The target is a barstar family protein from Deinococcus pimensis.

Target sequence: MNFKVIIVDCSGVTSEDEFWEAYVRDVNSPHPGFGRNFDAFADSLLGGPGAPVANEVRFVGTASLEALRQGRFLALLKDLAHDAPDTRITFE

Starting antibody Fv, numbered sequentially along each chain: VH: QVQLKQSGPGLVQPSQSLSITCTVSGFFLEDFSVHWVRQSPGKGLEWLGVIEDNGEISYNTPFTSRLSINKDNSKSQVFFKMNSLQSNDTAIYYCARRLVVRHAGFDYWGQGTLVTVSA VL: DILLTQSPVILSVSPGERVSFSCRASQSVSYYLHWYQQRTNGSPRLLIKYAKILASGIPSRFSGSGSGTDFTLSINSVESEDIADYYCQQANSYPVTFGAGTKLELK

The predicted pose of the binder on its target:
């Protein structure tokens, strides 16, 4: 099968809830119980519910995330993404 | 740099209380949980409890009645207090940071505080 | 509480040998099993996350495998700096529990 890239467009995000809405929208995660939090995100990257069906997930427009927790939200997201064993995750 | 520095006492008499302060740097307590773990020859590594990023607290069942964990986010300090110490409480006590999610391991540990409870 | 049983109690090997450490859980912990190294007079150091992921700064001679109840830590070529105690830890559920450890020593 071909290499798949999912683009998560973070531009215009102004809150953590809006980030999770954008993530769910763009990953097209069908699992209705996805927790929309760091725990659910980390579990999905380890193969749990809501796992992205892609070789790469690319977060773009991440400058908008810099306001969340004074930049720490994006930093935590990057820390968790670093541990994804089966998916390359990048931030732009 | 992420660091957890523990205050250190040593000798405690039976029935007295133990207090340890864990001062953290390189991260914010609002973003990570801090756990307490002790290590003794008799019981090995033993988890005592946690204060979560949001301030919720959980204790290991045997310690519920005598353990108190609190924090002050603005001072970057976590406070551990255990009452009614006995000789089998002699151990090295650690504070440790959990990665931001609940199933993670402890990626940074304090240097440990040796606590000896006299016989 | 979830019991973690580590075996053997002591591993005695020559430098350059491959060594494996076993950790068995009393019930499934999924992938939520972590490994620690503790040198004499030191604090535990995270080695392997989620059964198989190397922690930051850990040499590639370390590896981990397993899921559910059976887990293995391996060093493919032991070096003298690897003399330490090794512990597994489950993070599936509270209370967090640790194995009793395996001591690695050189002949």
């Amino acid at each position: 099968m071909n290499f798949k890239v999912i683009i998560v467009d973070c531009s215009g995000v102004t809150s953590e809830d809006e980030f999770w809405e954008a993530y769910v929208r763009d990953v097209n995660s069908p699992h209705p119980g996805f927790g929309r939090n760091f725990d659910a995100f980390a579990d999905s990257l380890l193969g749990g519910p809501g796992a992205p069906v892609a070789n790469e997930v690319r977060f773009v427009g991440t400058a908008s995330l810099e306001a969340l927790r004074q930049g720490r939200f994006l930093a935590l997201l990057k820390d968790l993404a670093h541990d994804a064993p089966d998916t390359r995750i990048t931030f732009e | 740099q992420v660091q957890l520095k523990q205050s250190g006492p040593g000798l405690v008499q039976p029935s007295q209380s133990l207090s340890i302060t864990c001062t953290v740097s390189g991260f914010f307590l609002e973003d990570f949980s801090v756990h307490w773990v002790r290590q003794s020859p008799g019981k090995g590594l033993e988890w005592l409890g946690v204060i979560e990023d949001n301030g919720e607290i959980s204790y290991n069942t045997p310690f519920t009645s005598r353990l108190s964990i609190n924090k002050d986010n603005s001072k970057s300090q976590v406070f551990f207090k255990m009452n009614s110490l006995q000789s089998n409480d002699t151990a090295i006590y650690y504070c440790a940071r959990r990665l931001v999610v609940r199933h993670a391991g402890f990626d940074y540990w304090g240097q440990g505080t040796l606590v000896t409870v006299s016989a | 509480d979830i019991l973690l049983t580590q075996s053997p109690v002591i591993l005695s090997v020559s430098p350059g040998e491959r060594v494996s450490f076993s950790c068995r859980a009393s019930q499934s912990v999924s992938y939520y099993l972590h490994w620690y190294q503790q040198r004499t007079n030191g604090s535990p150091r995270l080695l392997i996350k989620y059964a198989k992921i190397l922690a930051s700064g850990i040499p590639s001679r370390f590896s981990g495998s397993g899921s559910g109840t059976d887990f293995t830590l391996s060093i493919n070529s032991v070096e003298s700096e690897d003399i330490a105690d090794y512990y597994c830890q489950q993070a599936n559920s509270y209370p967090v529990t640790f194995g009793a450890g395996t001591k690695l020593e050189l002949k």

All structures and binding effects described here are computed predictions, and none has been measured.

## Step 1: Heavy 100 and light 49

What happens when the starting design, our first reference, takes heavy V100A and light K49Y? Predicted binding is much weaker. Heavy V100 in CDR-H3 rests against target F38, and light K49, a framework residue, forms a salt bridge with target D83. Alanine offers less hydrophobic surface and tyrosine lacks the charge, so either could be responsible. The variant cannot be placed reliably on the target.

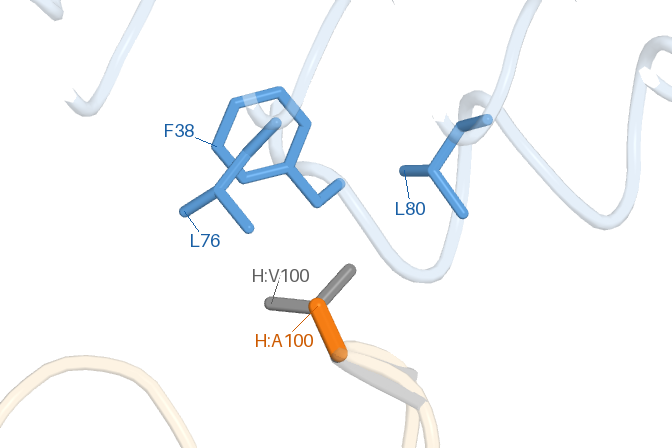
Heavy V100A near target F38, L76 and L80, with the old side chain gray, the new one orange and target residues blue. The close-ups each come from a single predicted structure, whose polar contacts are dashed; a bond that most other predictions lack is treated as absent in the text.

## Step 2: Four loops at once

How do heavy F28H and V101T fare with light Y31P and I53L? They bring a predicted gain and become the reference. Heavy H28 still lies against target R72, light L53 keeps target D83, and light 31 has no lasting contact either way. Heavy T101 retains target F38, D39, A42 and L80, while heavy R102 now also leans on D39. Threonine's hydroxyl may suit this partly polar patch, but no replacement can be credited alone.

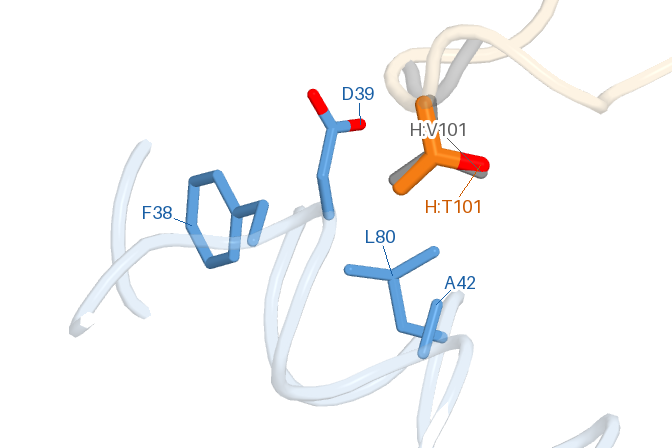
Heavy V101T beside target F38, D39, A42 and L80.

## Step 3: Glutamates, leucine and arginine

What follows from heavy D31E, F32L and T101E with light K49R? The result is a large predicted loss. In the reference, heavy D31 forms salt bridges with target R69 and R72, and heavy F32 covers target L76. D31E and K49R preserve charge but change reach, while T101E brings an acid toward target D39. With no dependable pose, these explanations remain inferences.

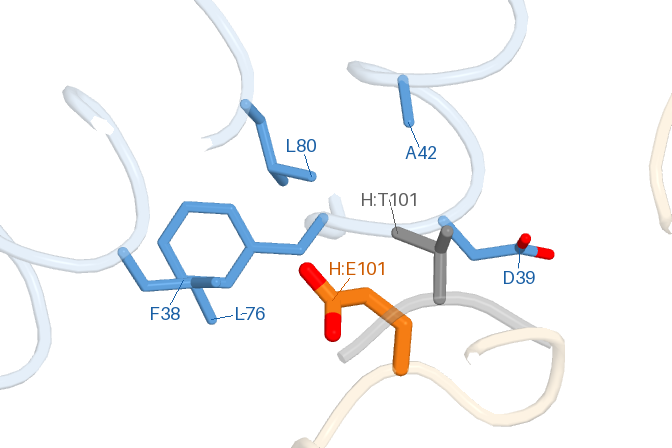
Heavy T101E with target F38, D39, A42, L76 and L80.

## Step 4: Mostly the light chain

What about heavy F32L with light Y32F, K49N and L53P? This variant is expected to be a much weaker binder. Phenylalanine lacks the hydroxyl for light Y32's hydrogen bond to target D43, and asparagine cannot make light K49's salt bridge to target D83. The side chains that met target L76 and D83 at heavy 32 and light 53 change too. No convincing complex emerges to show which matters most.

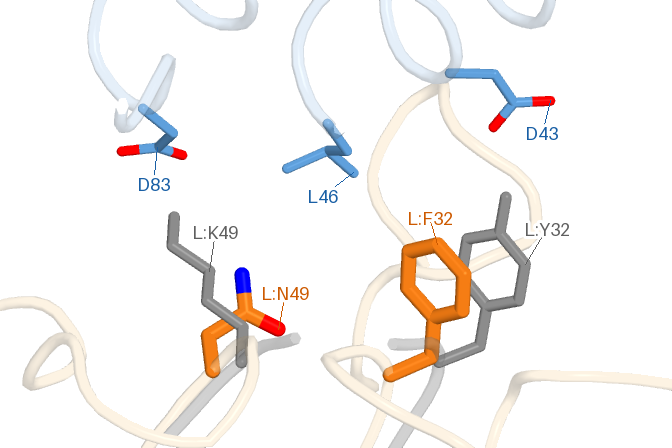
Light Y32F and K49N near target D43, L46 and D83.

## Step 5: CDR-H3 and light 32

How does the reference respond to heavy V100I, T101S and R102K plus light Y32E? Predicted binding is weaker. Heavy V100 now sits on target L76 and L80, and isoleucine adds F38. Heavy S101 hydrogen-bonds to target D39 and D43, and heavy R98 gains a salt bridge to D39. However, threonine's packing disappears, heavy K102 loses arginine's backbone hydrogen bond to D39, and light 32 and 53 release D43 and D83. The new contacts apparently do not repay these losses.

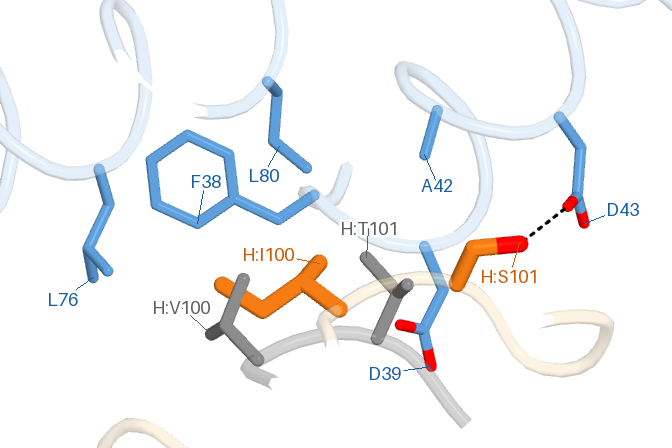
Heavy V100I and T101S among target F38, D39, A42, D43, L76 and L80.

## Step 6: Each heavy CDR

What do heavy F32H, D53S and H103R do? Predicted binding is essentially unchanged, so the reference stays. Heavy H32 only grazes target L76, where phenylalanine sat firmly. Heavy 53 makes no lasting contact, and heavy 103 just brushes target D43 with either side chain. Close packing at heavy 32 seems dispensable in this combination.

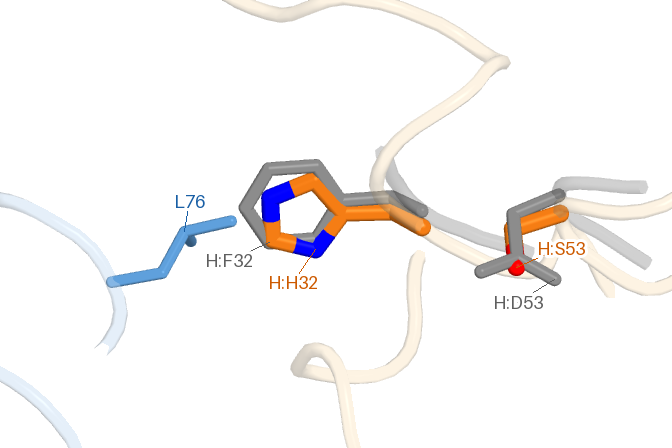
Heavy F32H and D53S, shown with target L76.

## Step 7: CDR-H3 with light 49 and 50

What comes of heavy V100A and T101L with light K49M and Y50S? Predicted binding falls sharply, and the pose is uncertain. Alanine and serine shrink side chains that covered target L76, L80 and L46. Leucine removes a hydroxyl near target D39, and methionine removes the charge paired with target D83. Any of these could contribute.

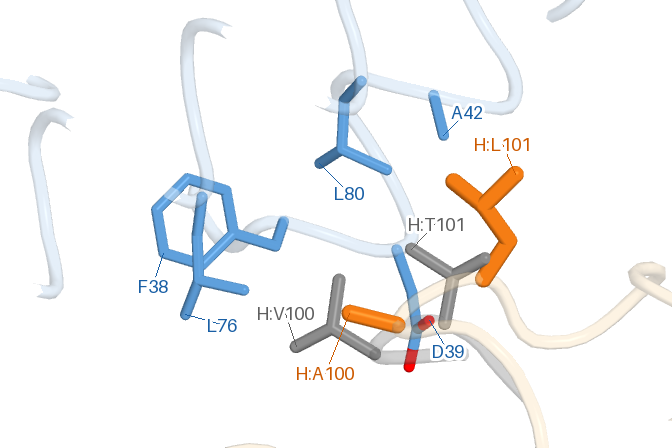
Heavy T101L and V100A near target F38, D39, A42, L76 and L80.

## Step 8: Heavy 30 and 101

What is the effect of heavy E30Q and T101R? The pair gives a large predicted loss. Heavy E30 only skims target R69 and R72, and glutamine skims just R69. Heavy R101 keeps target A42 and L80 but loses F38 and D39, and forms no salt bridge despite the nearby acids. A poor fit at 101 is plausible, although removing the charge at 30 may also count.

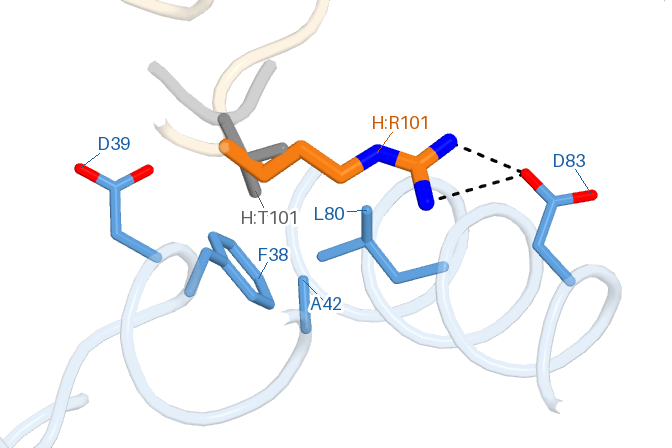
Heavy T101R with target F38, D39, A42, L80 and D83.

## Step 9: Heavy 99 and light 52

Where do heavy L99G and light K52R lead? Predicted binding is stronger, and both enter the reference. Light K52 has no persistent contact in the outgoing reference, whereas arginine reaches target P85, in a loop beside the acidic D86. Heavy 99 stays clear of the target, though glycine may let CDR-H3 settle differently. Their shares of the gain cannot be separated.

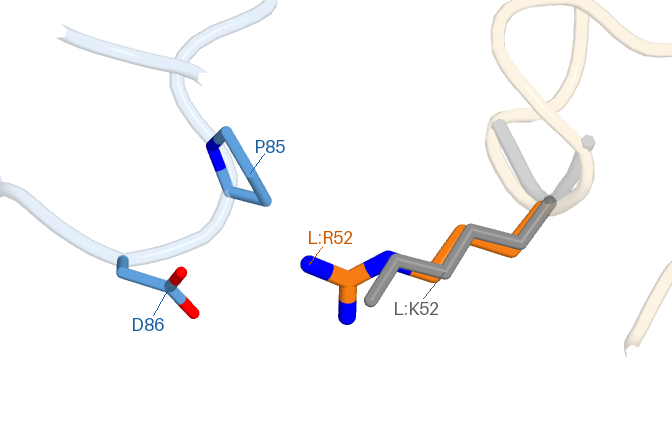
Light K52R beside target P85 and D86.

## Step 10: The flanks of CDR-H3

How do heavy R98S and G105L compare? They yield a predicted loss. Neither position holds the target before or after, yet other contacts shift. Heavy V100 gains target F38, heavy H103 hydrogen-bonds to target D43, and light Y50 meets target D83. Meanwhile, heavy T101 loses F38 and light R52 leaves target P85. A change in loop shape could explain this, but the contacts alone do not.

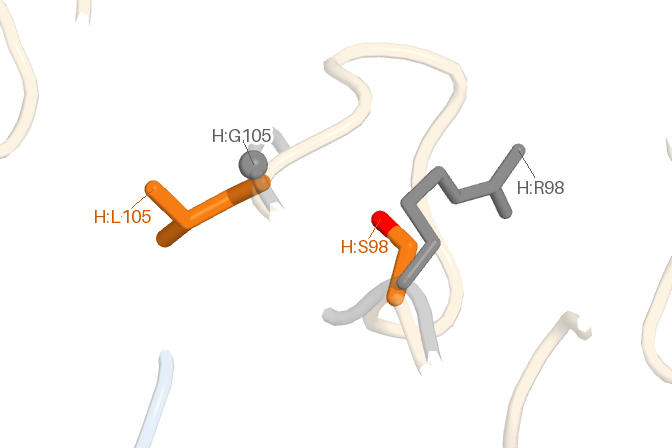
Heavy R98S and G105L, with no target residue close enough to draw.

## Step 11: Heavy 101 and CDR-L2

What if heavy T101E accompanies light R52E and L53Y? The design is expected to be a far weaker binder. Heavy E101 loses target F38 and L80 and puts its negative charge close to target D39 and D43. Light E52 lets go of target P85, although light Y53 now rests there. Repulsion from this acidic surface is a likely cause.

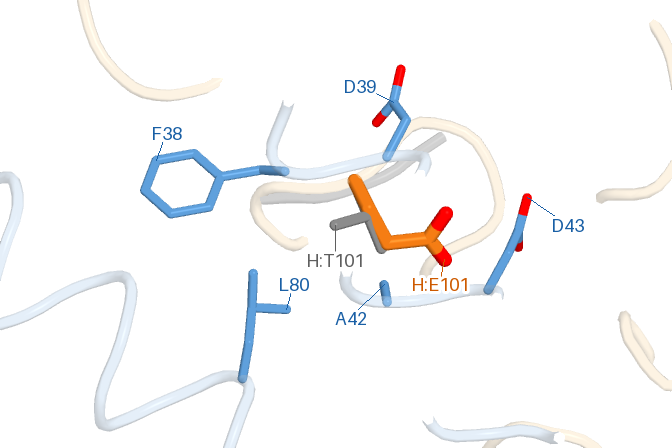
Heavy T101E among target F38, D39, A42, D43 and L80.

## Step 12: Heavy 28, 101 and 103

What changes with heavy H28D, T101Y and H103R? Predicted binding holds about level, and the reference is kept. Heavy D28 adds a salt bridge to target R72, while heavy 103 still only brushes target D43. Heavy Y101 trades target F38 and L80 for L46 and D43, hydrogen-bonding to the latter. Light Y50 gains target D83, but light Y32 loses its bond to D43 and light R52 loses target P85. Gains and losses may cancel, and bulk at 101 is evidently tolerable here.

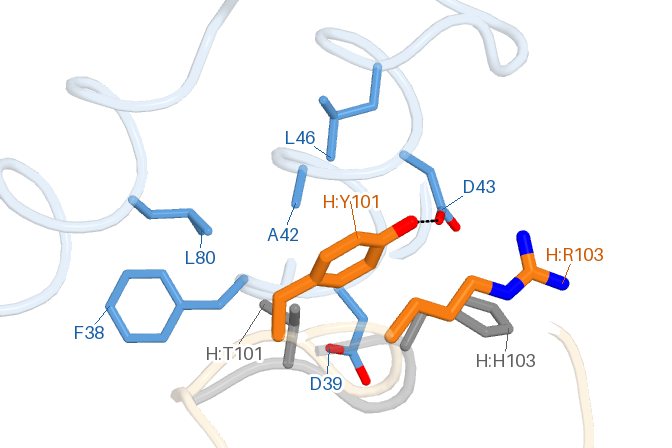
Heavy T101Y and H103R with target F38, D39, A42, D43, L46 and L80.

## Step 13: Earlier residues revisited

How do heavy H28F, I57T and H103R perform with light R52K? There is no clear predicted change, so none is kept. Either ring at heavy 28 lies against target R72, heavy 57 stays out of contact, and heavy 103 remains marginal at target D43. Light K52 gives up target P85, suggesting that this contact is not essential.

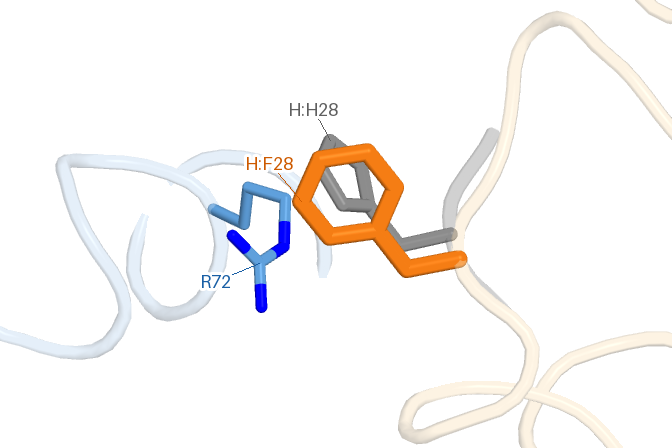
Heavy H28F against target R72.

## Step 14: CDR-H1, heavy 102 and light 32

What results from heavy D31R, F32M and R102Y with light Y32E? Predicted binding is far weaker, with no trustworthy pose. Heavy D31R would face target R69 and R72 with a like charge, as light Y32E would target D43. Heavy R102Y removes a positive charge beside target D39, and F32M swaps the ring on target L76 for a flexible chain. Mismatched charges are a reasonable suspect.

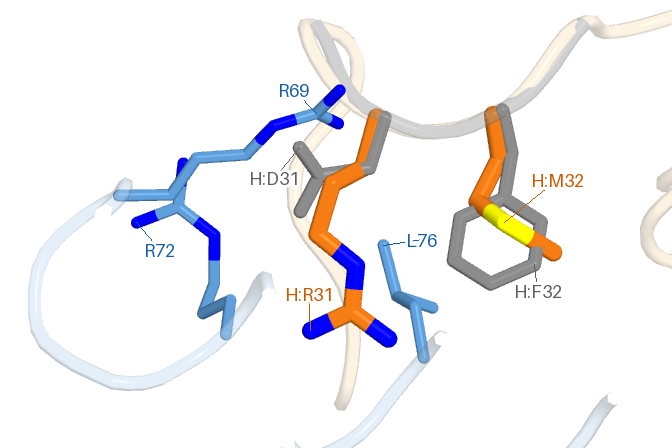
Heavy D31R and F32M near target R69, R72 and L76, with the variant laid onto the earlier design's pose.

## Step 15: Light-chain histidines

What do light Y32H and R52H bring? Predicted binding stays much the same, as does the reference. Light H32 merely grazes target D43 in place of tyrosine's hydrogen bond, and light H52 has no lasting hold on target P85. Both contacts seem expendable when mostly neutral histidines take these positions.

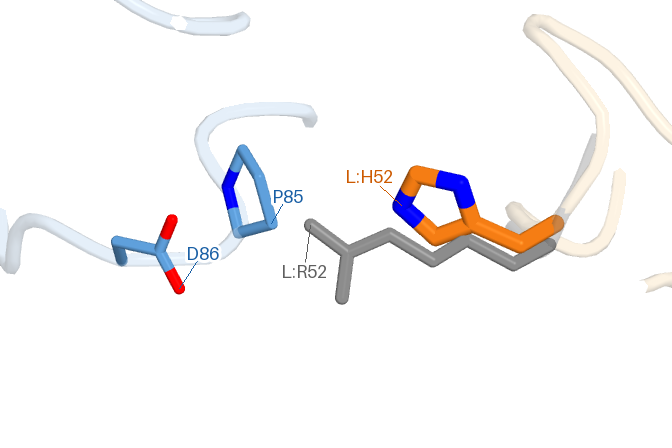
Light R52H near target P85 and D86.

## Step 16: Along CDR-H3

What happens with heavy R98S, V100P and H103R? They give a predicted gain, and all are kept. Heavy P100 preserves valine's contacts with target L76 and L80, heavy R103 lightly reaches target D39 as well as D43, and heavy 98 remains out of contact. Proline may steady the loop. It is the only replacement not tried earlier, but the others may help in this combination.

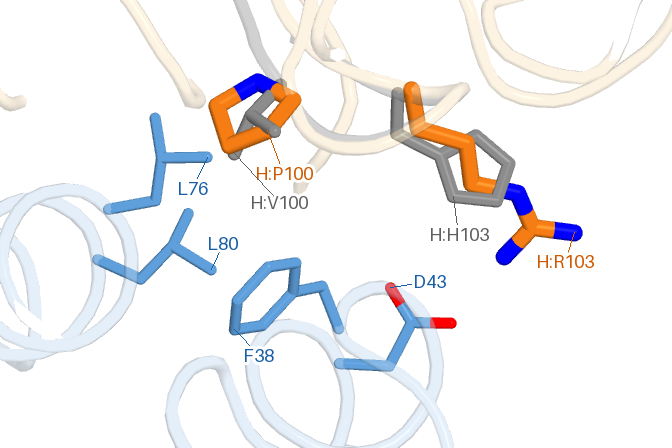
Heavy V100P and H103R with target F38, D43, L76 and L80.

## What this target wants

The best design combines steps 2, 9 and 16 and is expected to be a much stronger binder than the start.

Final sequence: VH: QVQLKQSGPGLVQPSQSLSITCTVSGFHLEDFSVHWVRQSPGKGLEWLGVIEDNGEISYNTPFTSRLSINKDNSKSQVFFKMNSLQSNDTAIYYCARSGPTRRAGFDYWGQGTLVTVSA VL: DILLTQSPVILSVSPGERVSFSCRASQSVSPYLHWYQQRTNGSPRLLIKYARLLASGIPSRFSGSGSGTDFTLSINSVESEDIADYYCQQANSYPVTFGAGTKLELK

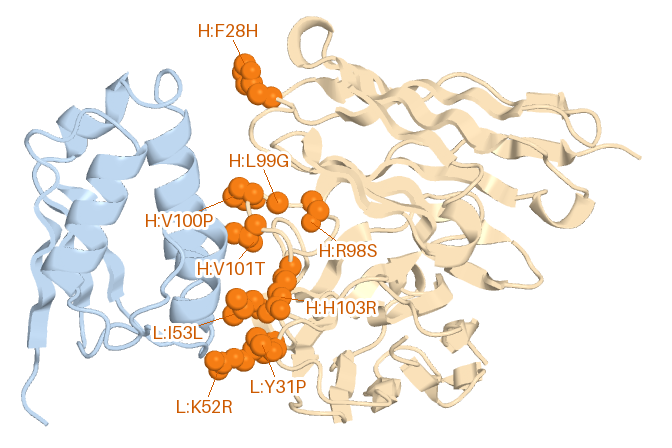
The final complex, with the target pale blue, the binder pale orange and side chains that differ from the start as orange spheres.

The predictions favor hydrophobic cover for target F38, L46, L76 and L80. Proline at heavy 100 and threonine at heavy 101 supply much of it, helped by heavy F32 and light Y50.

They also favor complementary charges around this patch. Heavy D31 pairs with target R69 and R72, heavy R102 meets target D39, and light K49 pairs with target D83. In the final model, light R52 adds a salt bridge to target D86, and light Y32 hydrogen-bonds to target D43. Heavy 28, 32 and 103 and light 32 and 52 allow some variation.

The predictions argue against glutamate or arginine at heavy 101, glutamate at light 32, arginine at heavy 31, alanine at heavy 100 and replacing light K49. Each was tried only alongside other replacements, so these cautions are inferences from combinations.